The starting design is a nanobody directed against a bacterial plasmid maintenance system killer protein. All structures and binding effects described here are computed; none is measured.

Target sequence: MIQSFADQTAADLFRERNTRAARRIPRDIWRVAQRKLKALDVAARLEDLAIPAGNRLEALKGVQGGRFSIRVNDRYRVTFRWELEHAYEVSVEDYR

Starting design: QWQLVESGGGLVQAGGSLRLSCTASGRTFSGSLMGWYRQTAGNEREWVAFILGSGSSGYADSVKGRFTISRDNAKNTVYLQMNSLKPEDTAVYYCARIGSFRNGRPIGDYWGQGTPVTVSS

Here is the predicted structure of the unmutated complex.
């Protein structure tokens, strides 16, 4: 279950609010981004997010363990810290 | 019902290498989040490495660059390749299924019996 967001953009997208913060993410990916955020919210275990395989669940490099990503598309991903049964510091990020 | 069996432990000189194996039986292995832990006398179990079903992995700082976790889903097996071994790597090594994380640390919920590794000076 999502317990916190790293930024307002991810929060507004998850809550389906059409705000300036949400519009920093292109509108054509909102449906997919919102679907991925919902999947993150309902996940009981981290491994649940490995399905479907298109999520490409990955452990993020260069951090002390516990941060992960799931793919939105070729450019965007949802990143989060996983603690016990919950996701924290959820963000929708541009790949660079 | 899950059973995890470790193998490959033994006595090795400092600077040497060992490969540990962990074979799972009972249920589908391929989607499970797996890890290696170790325990020295008088201390709690310490996380060493984890691997996702996809092969994406993470390591404790103390073993980064020296240890590599991998998996062969067709064989229901997870490996730990341990290189450049040091006396402080001496421990009983455990394979585990990981159920969650706490403070970035993977928490095991199913455990093997352990395989002892001794690294001599």
């Amino acid at each position: 279950m999502i317990q916190s967001f790293a930024d307002q953009t991810a929060a507004d997208l998850f809550r389906e609010r059409n705000t300036r913060a949400a519009r920093r993410i292109p509108r054509d990916i909102w449906r997919v981004a919102q679907r991925k955020l919902k999947a993150l919210d309902v996940a009981a275990r981290l491994e649940d997010l490995a399905i479907p395989a298109g999520n490409r669940l990955e452990a993020l490099k260069g951090v002390q363990g516990g941060r992960f990503s799931i793919r939105v598309n070729d450019r965007y991903r949802v990143t989060f810290r996983w603690e016990l049964e919950h996701a924290y510091e959820v963000s929708v990020e541009d790949y660079r | 019902q899950w059973q995890l069996v470790e193998s490959g432990g033994g006595l090795v000189q400092a600077g040497g290498s060992l490969r540990l194996s962990c074979t799972a039986s009972g249920r589908t292995f391929s989607g499970s989040l797996m890890g290696w832990y170790r325990q020295t006398a008088g201390n709690e179990r310490e996380w060493v490495a984890f691997i996702l079903g996809s092969g994406s992995s993470g390591y404790a700082d103390s073993v980064k660059g020296r240890f590599t976790i991998s998996r062969d889903n067709a064989k229901n097996t997870v490996y730990l390749q341990m290189n450049s071994l040091k006396p402080e790597d001496t421990a009983v090594y455990y394979c585990a299924r990981i159920g969650s994380f706490r403070n970035g640390r993977p928490i095991g919920d199913y455990w093997g019996q352990g395989t002892p590794v001794t690294v001599s000076s």

Residues are numbered sequentially along each chain, without an antibody scheme. The binder's CDR2 lies along the target's L57–A59 loop and reaches F68 on a strand. CDR3 meets target L46, F68 and W82 and hydrogen-bonds to E83 and L84, while CDR1 sits by the helical E47. Each round mutates the parent, the best design so far.

## Round 1: F50R and F101R

Binder F50 rests against target A59 and F68. Binder F101 contacts target L46, F68 and W82 and shares a backbone hydrogen bond with L84. If both become arginine, predicted binding falls sharply, and the parent stays. The variant has no reliable placement. Burying charges on a nonpolar surface is probably costly, though neither mutation can be singled out.

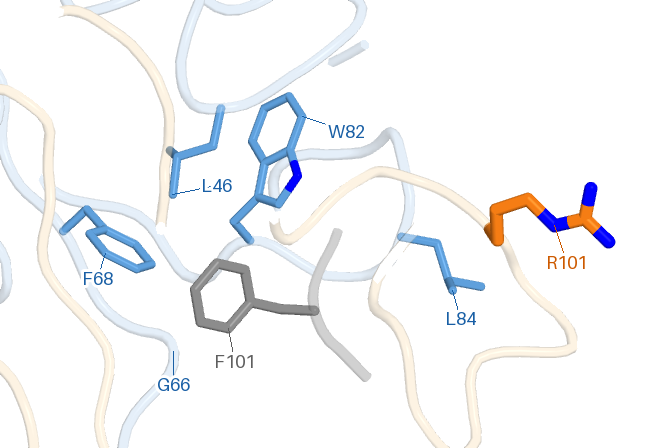
F101R laid onto the parent's pose, with the old side chain gray, the new one orange, and target L46, F68, W82 and L84 blue. Each close-up shows one of several predicted models, with close polar atoms joined by dashes; the text follows the consensus of the predictions, so the two can differ.

## Round 2: F50I and N103T

Isoleucine replaces the ring over target A59 and F68, and threonine replaces binder N103, whose backbone hydrogen-bonds to target E83. The pair is predicted to disfavor binding and is dropped. The pose becomes uncertain. Isoleucine is nonpolar but may cover less surface than the ring; the threonine could also contribute.

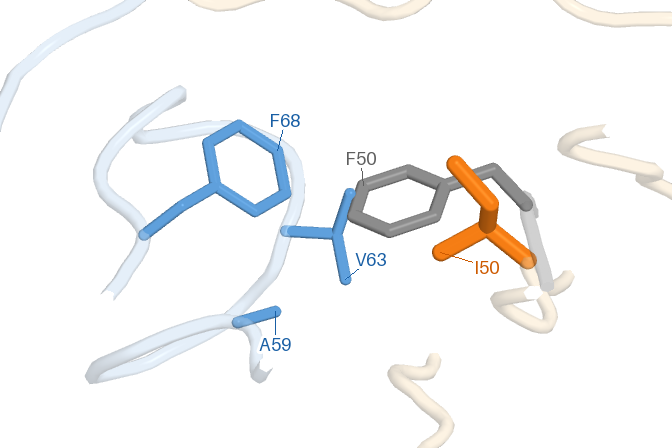
F50I beside target A59, V63 and F68.

## Round 3: L33I

In CDR1, L33 hydrogen-bonds through its backbone to target E47. Once L33I is made, the modelled interaction is strengthened, and the variant becomes the parent. I33 nestles against target L46 and E47. Moving the side-chain branch closer to the backbone seems to improve the fit to the helix while keeping the same size and nonpolar character.

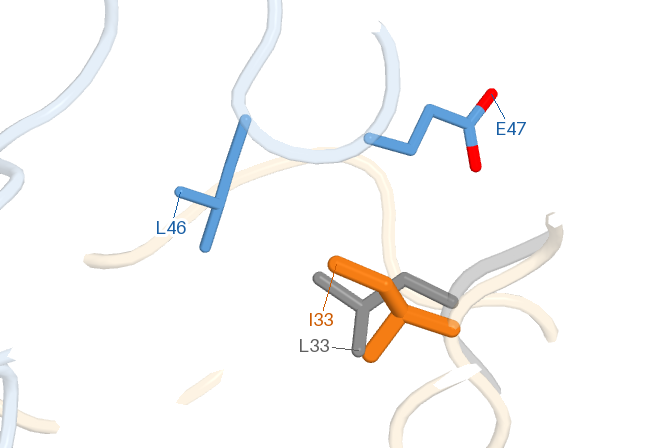
L33I beside target L46 and E47.

## Round 4: S56R

S56 in CDR2 hydrogen-bonds to the backbone of target A59. The predicted affinity of the S56R variant comes out far behind the parent's, so serine stays. No dependable pose emerges. A short polar group can bond to a nearby backbone, whereas arginine is probably too long and may also be repelled by target K61.

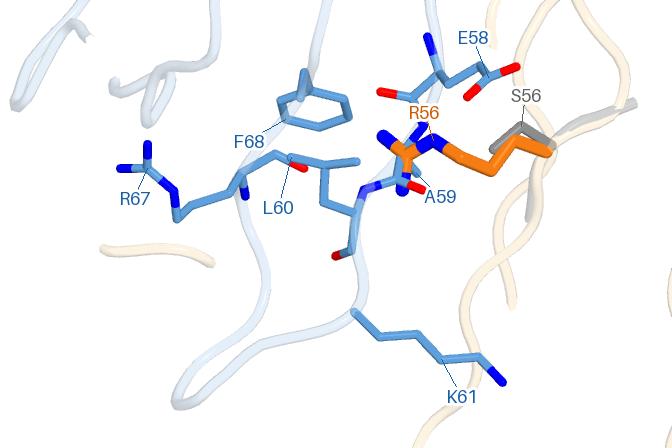
S56R laid onto the parent's pose, near target E58, A59, K61 and R67.

## Round 5: S100Y and F101M

In CDR3, S100 leans on target L84 and hydrogen-bonds to its backbone, while its neighbor F101 meets target L46, F68 and the L84 backbone. With both mutations, computed binding drops steeply, and the parent stands. The model cannot place this variant securely. Tyrosine may crowd a tight spot, and flexible methionine may be a poor substitute for a flat ring.

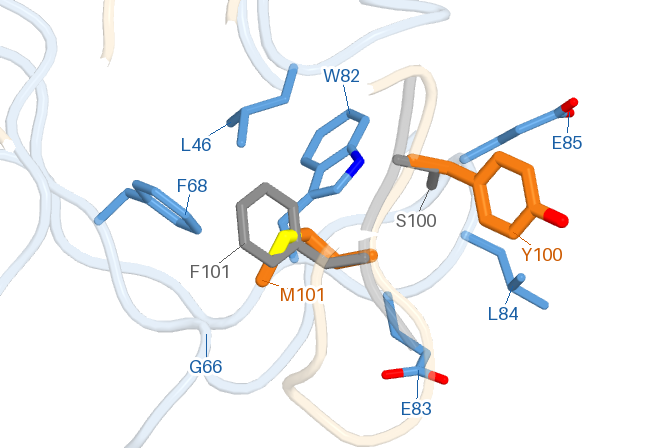
S100Y and F101M among target L46, F68, W82 and L84.

## Round 6: L52Y and N103H

Binder L52 fits against target L57, E58, A59 and F68, and the backbone of binder N103 bonds to target E83. These mutations together are predicted to disfavor binding strongly, and neither is kept. The binding geometry is unresolved. Tyrosine may be too bulky for the leucine's space, but its effect cannot be separated from the histidine's.

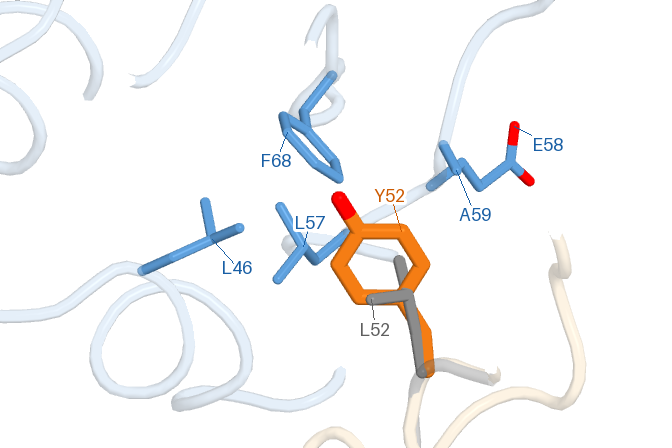
L52Y laid onto the parent's pose, near target L57, E58, A59 and F68.

## Round 7: S32R and S57G

S32 in CDR1 only grazes target E47, as S57 in CDR2 does target A59. Once both are mutated, the predicted interaction is about as strong as before, and the parent is retained. R32 forms a salt bridge with E47, while G57 remains marginal. Binder I33 gains a backbone hydrogen bond to E47, and binder F101 gains contact with target W82. The added contacts bring no evident benefit, perhaps because an exposed salt bridge scarcely repays the cost of displacing water.

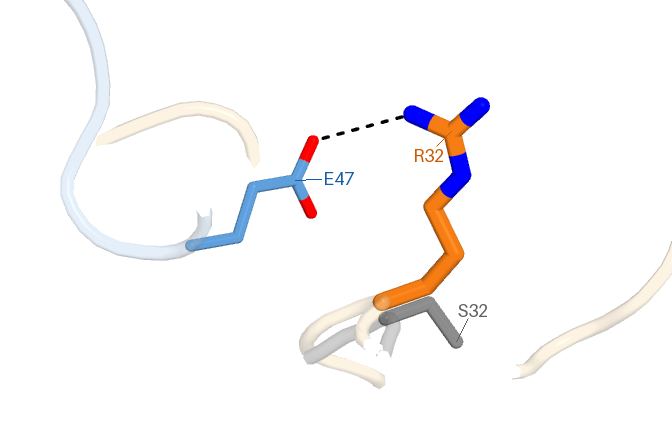
S32R beside target E47.

## Round 8: S54I and G104P

S54 in CDR2 hydrogen-bonds to the backbone of target L57, and G104 in CDR3 skims target Q64–G66 and E83. In predicted affinity the double mutant trails far behind the parent and is set aside. Its placement is doubtful. Isoleucine lacks a hydrogen-bonding side chain and proline restricts the loop's shape, so either could be responsible.

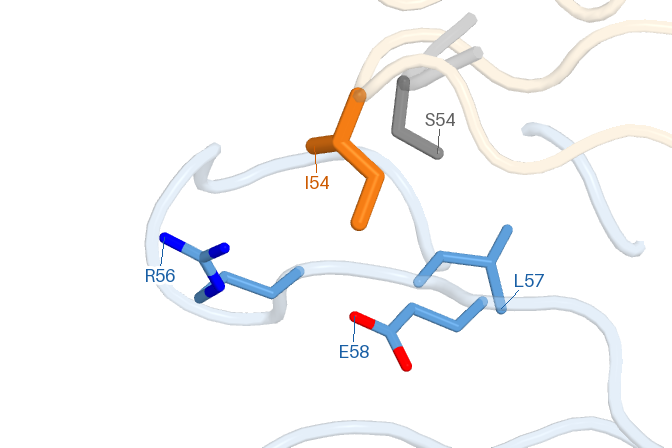
S54I beside target R56, L57 and E58.

## Round 9: G31N and S54N

G31 in CDR1 lightly brushes target E47 and A50, and binder S54 bonds to the backbone of target L57. If both become asparagine, predicted binding goes up, giving a new parent. N54 keeps the bond to L57, while N31 makes only faint contact with target E47 and I51. The amide may bond with better geometry, but the contacts do not show which mutation helps.

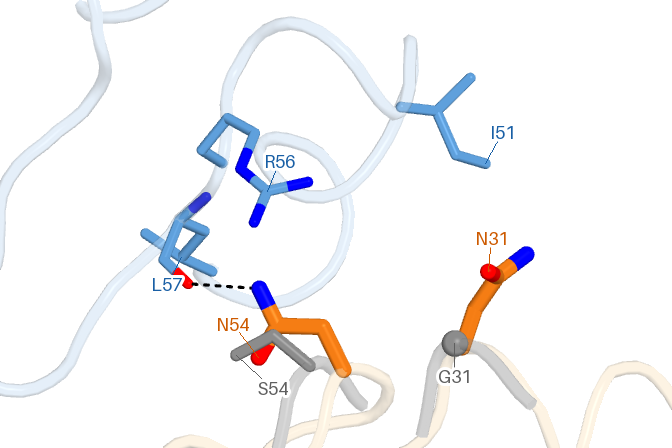
G31N and S54N with target I51, R56 and L57.

## Round 10: S100R

Binder S100 lies against target L84 and bonds to its backbone. Arginine here is predicted to disfavor binding, and serine is kept. R100 loses the hydrogen bond and makes only glancing contact with target L84 and E85, without a salt bridge. A small, well-placed hydroxyl appears to be worth more than a positive charge near a glutamate.

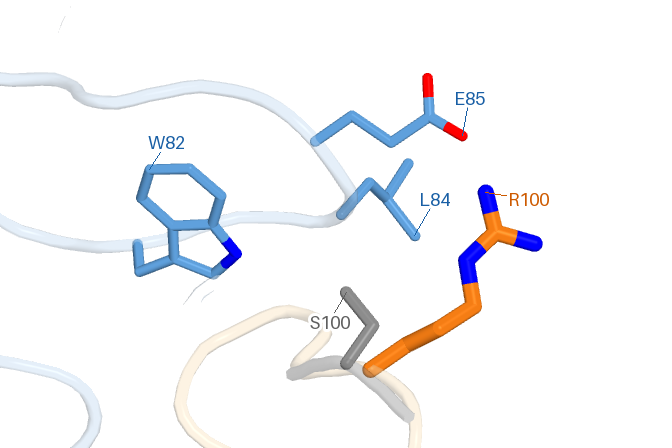
S100R beside target W82, L84 and E85.

## Round 11: I33N

Binder I33 sits against L46 and E47 on the target helix. Once I33N is made, the modelled interaction is severely undermined, so isoleucine remains. No trustworthy pose is found. Asparagine is not much smaller, but its amide would probably give up water with no compensating bond from the leucine side chain opposite.

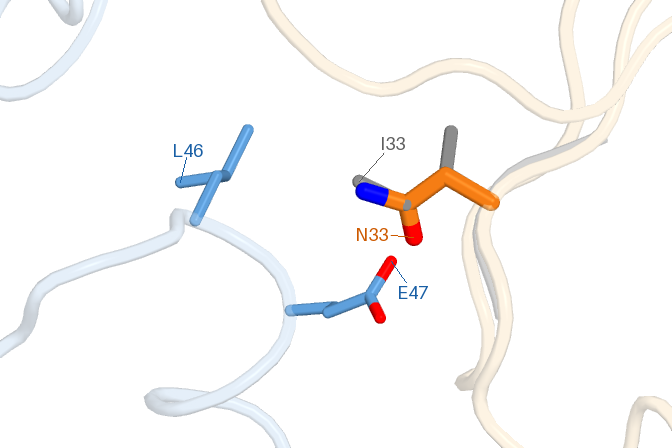
I33N laid onto the parent's pose, beside target L46 and E47.

## Round 12: F101Y

This mutation adds a hydroxyl to the binder ring that lies among target L46, F68 and W82. The variant's predicted affinity comes out far behind the parent's, and it is discarded. It cannot be positioned with confidence. The likely reason is a snug nonpolar site with neither room nor a partner for the hydroxyl.

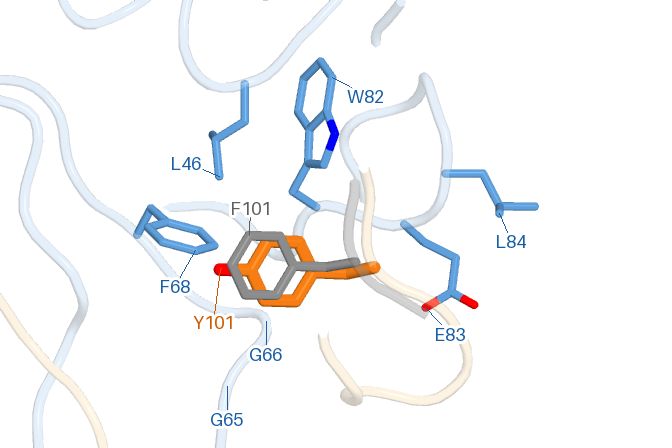
F101Y among target L46, G66, F68 and W82.

## Round 13: G99S

G99 in CDR3 has no persistent contact with the target. If it becomes serine, predicted binding rises, and the variant takes over as parent. S99 only just reaches target E47, which hardly explains the gain. Serine is less flexible than glycine and may steady the loop that presents binder S100 and F101.

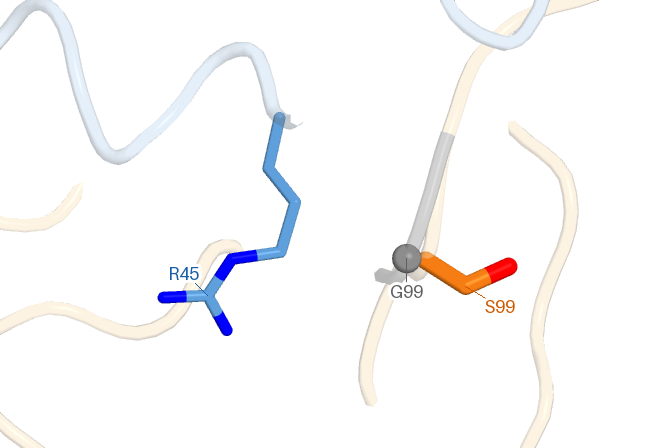
G99S near target R45.

## Round 14: F50I

Binder F50, over target A59 and F68, now changes alone. F50I is predicted to disfavor binding heavily and is rejected. As in round 2, the pose is uncertain, but here the loss belongs to this mutation. Nonpolar character is apparently insufficient without the reach and flat face of the ring.

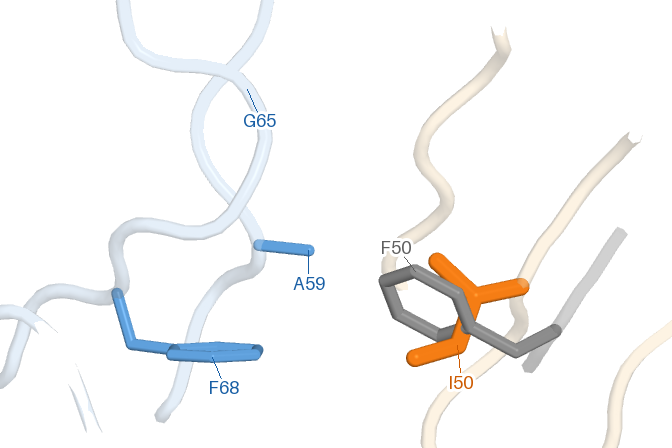
F50I beside target A59, G65 and F68.

## Round 15: N31R and S56D

Binder N31 lies loosely by target E47 and I51, and binder S56 bonds to the backbone of target A59. Once both mutations are made, the predicted interaction is weakened, and the parent holds. R31 settles against I51, and D56 keeps the backbone bond while adding a salt bridge to target K61. However, binder L52 loses its contact with target F68, and binder R97 comes close to the like-charged target R45. These indirect costs may outweigh the local gains.

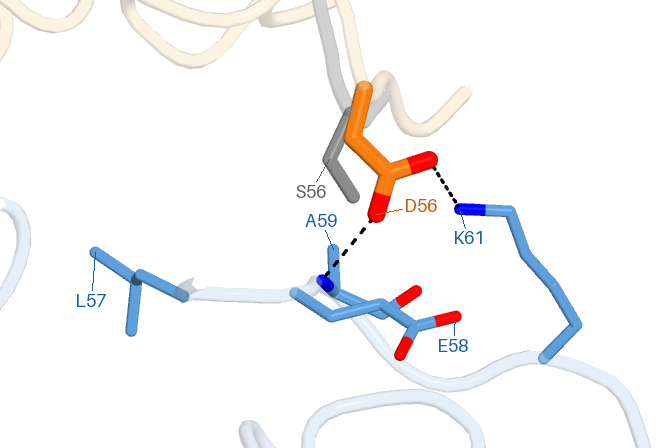
S56D beside target L57, E58, A59 and K61.

## Round 16: R102G

R102 in CDR3 lies along target E83 and L84. The computed affinity of the R102G variant comes out behind the parent's, so arginine stays. G102 retains only a faint contact with E83. The loss probably reflects the missing side-chain surface, and perhaps a looser loop.

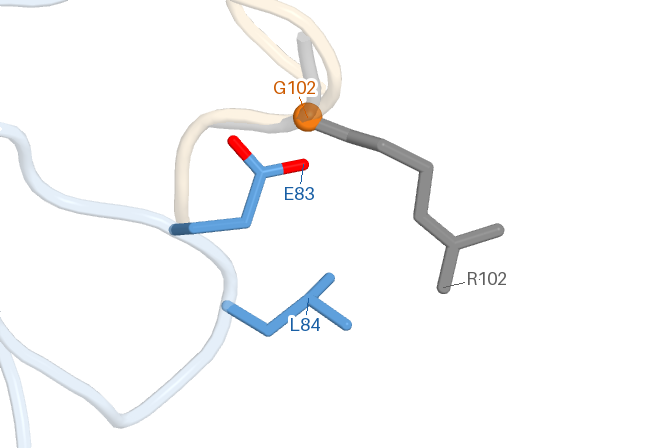
R102G beside target E83 and L84.

## What the target favors

The best design is the parent from round 13, carrying G31N, L33I, S54N and G99S. It is predicted to bind far better than the start, with a confidently modelled interface.

Final design: QWQLVESGGGLVQAGGSLRLSCTASGRTFSNSIMGWYRQTAGNEREWVAFILGNGSSGYADSVKGRFTISRDNAKNTVYLQMNSLKPEDTAVYYCARISSFRNGRPIGDYWGQGTPVTVSS

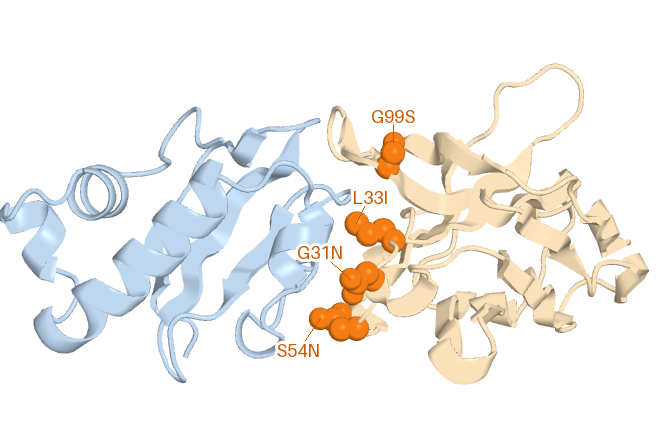
The final complex, with the target pale blue, the binder pale orange and the side chains that differ from the start as orange spheres.

The predictions favor a closely fitted nonpolar core over target L46, A59 and F68. On the binder, this means phenylalanine at 50 and 101 and isoleucine at 33. Leucine at 52 also appears to suit the core, although it is changed only alongside another mutation.

Around that core, they favor short polar side chains that bond to the target's backbone: binder N54 to target L57, S56 to A59, and S100 to L84. In CDR3, serine at 99 and arginine at 102 each do better than glycine, and the backbone of N103 holds target E83.

The predictions argue against polar or charged groups in the core, even one hydroxyl on F101, and against long side chains at binder positions 56 and 100. Neither variant that adds a salt bridge improves predicted binding, so shape and backbone hydrogen bonds appear to deserve priority over extra charge pairs.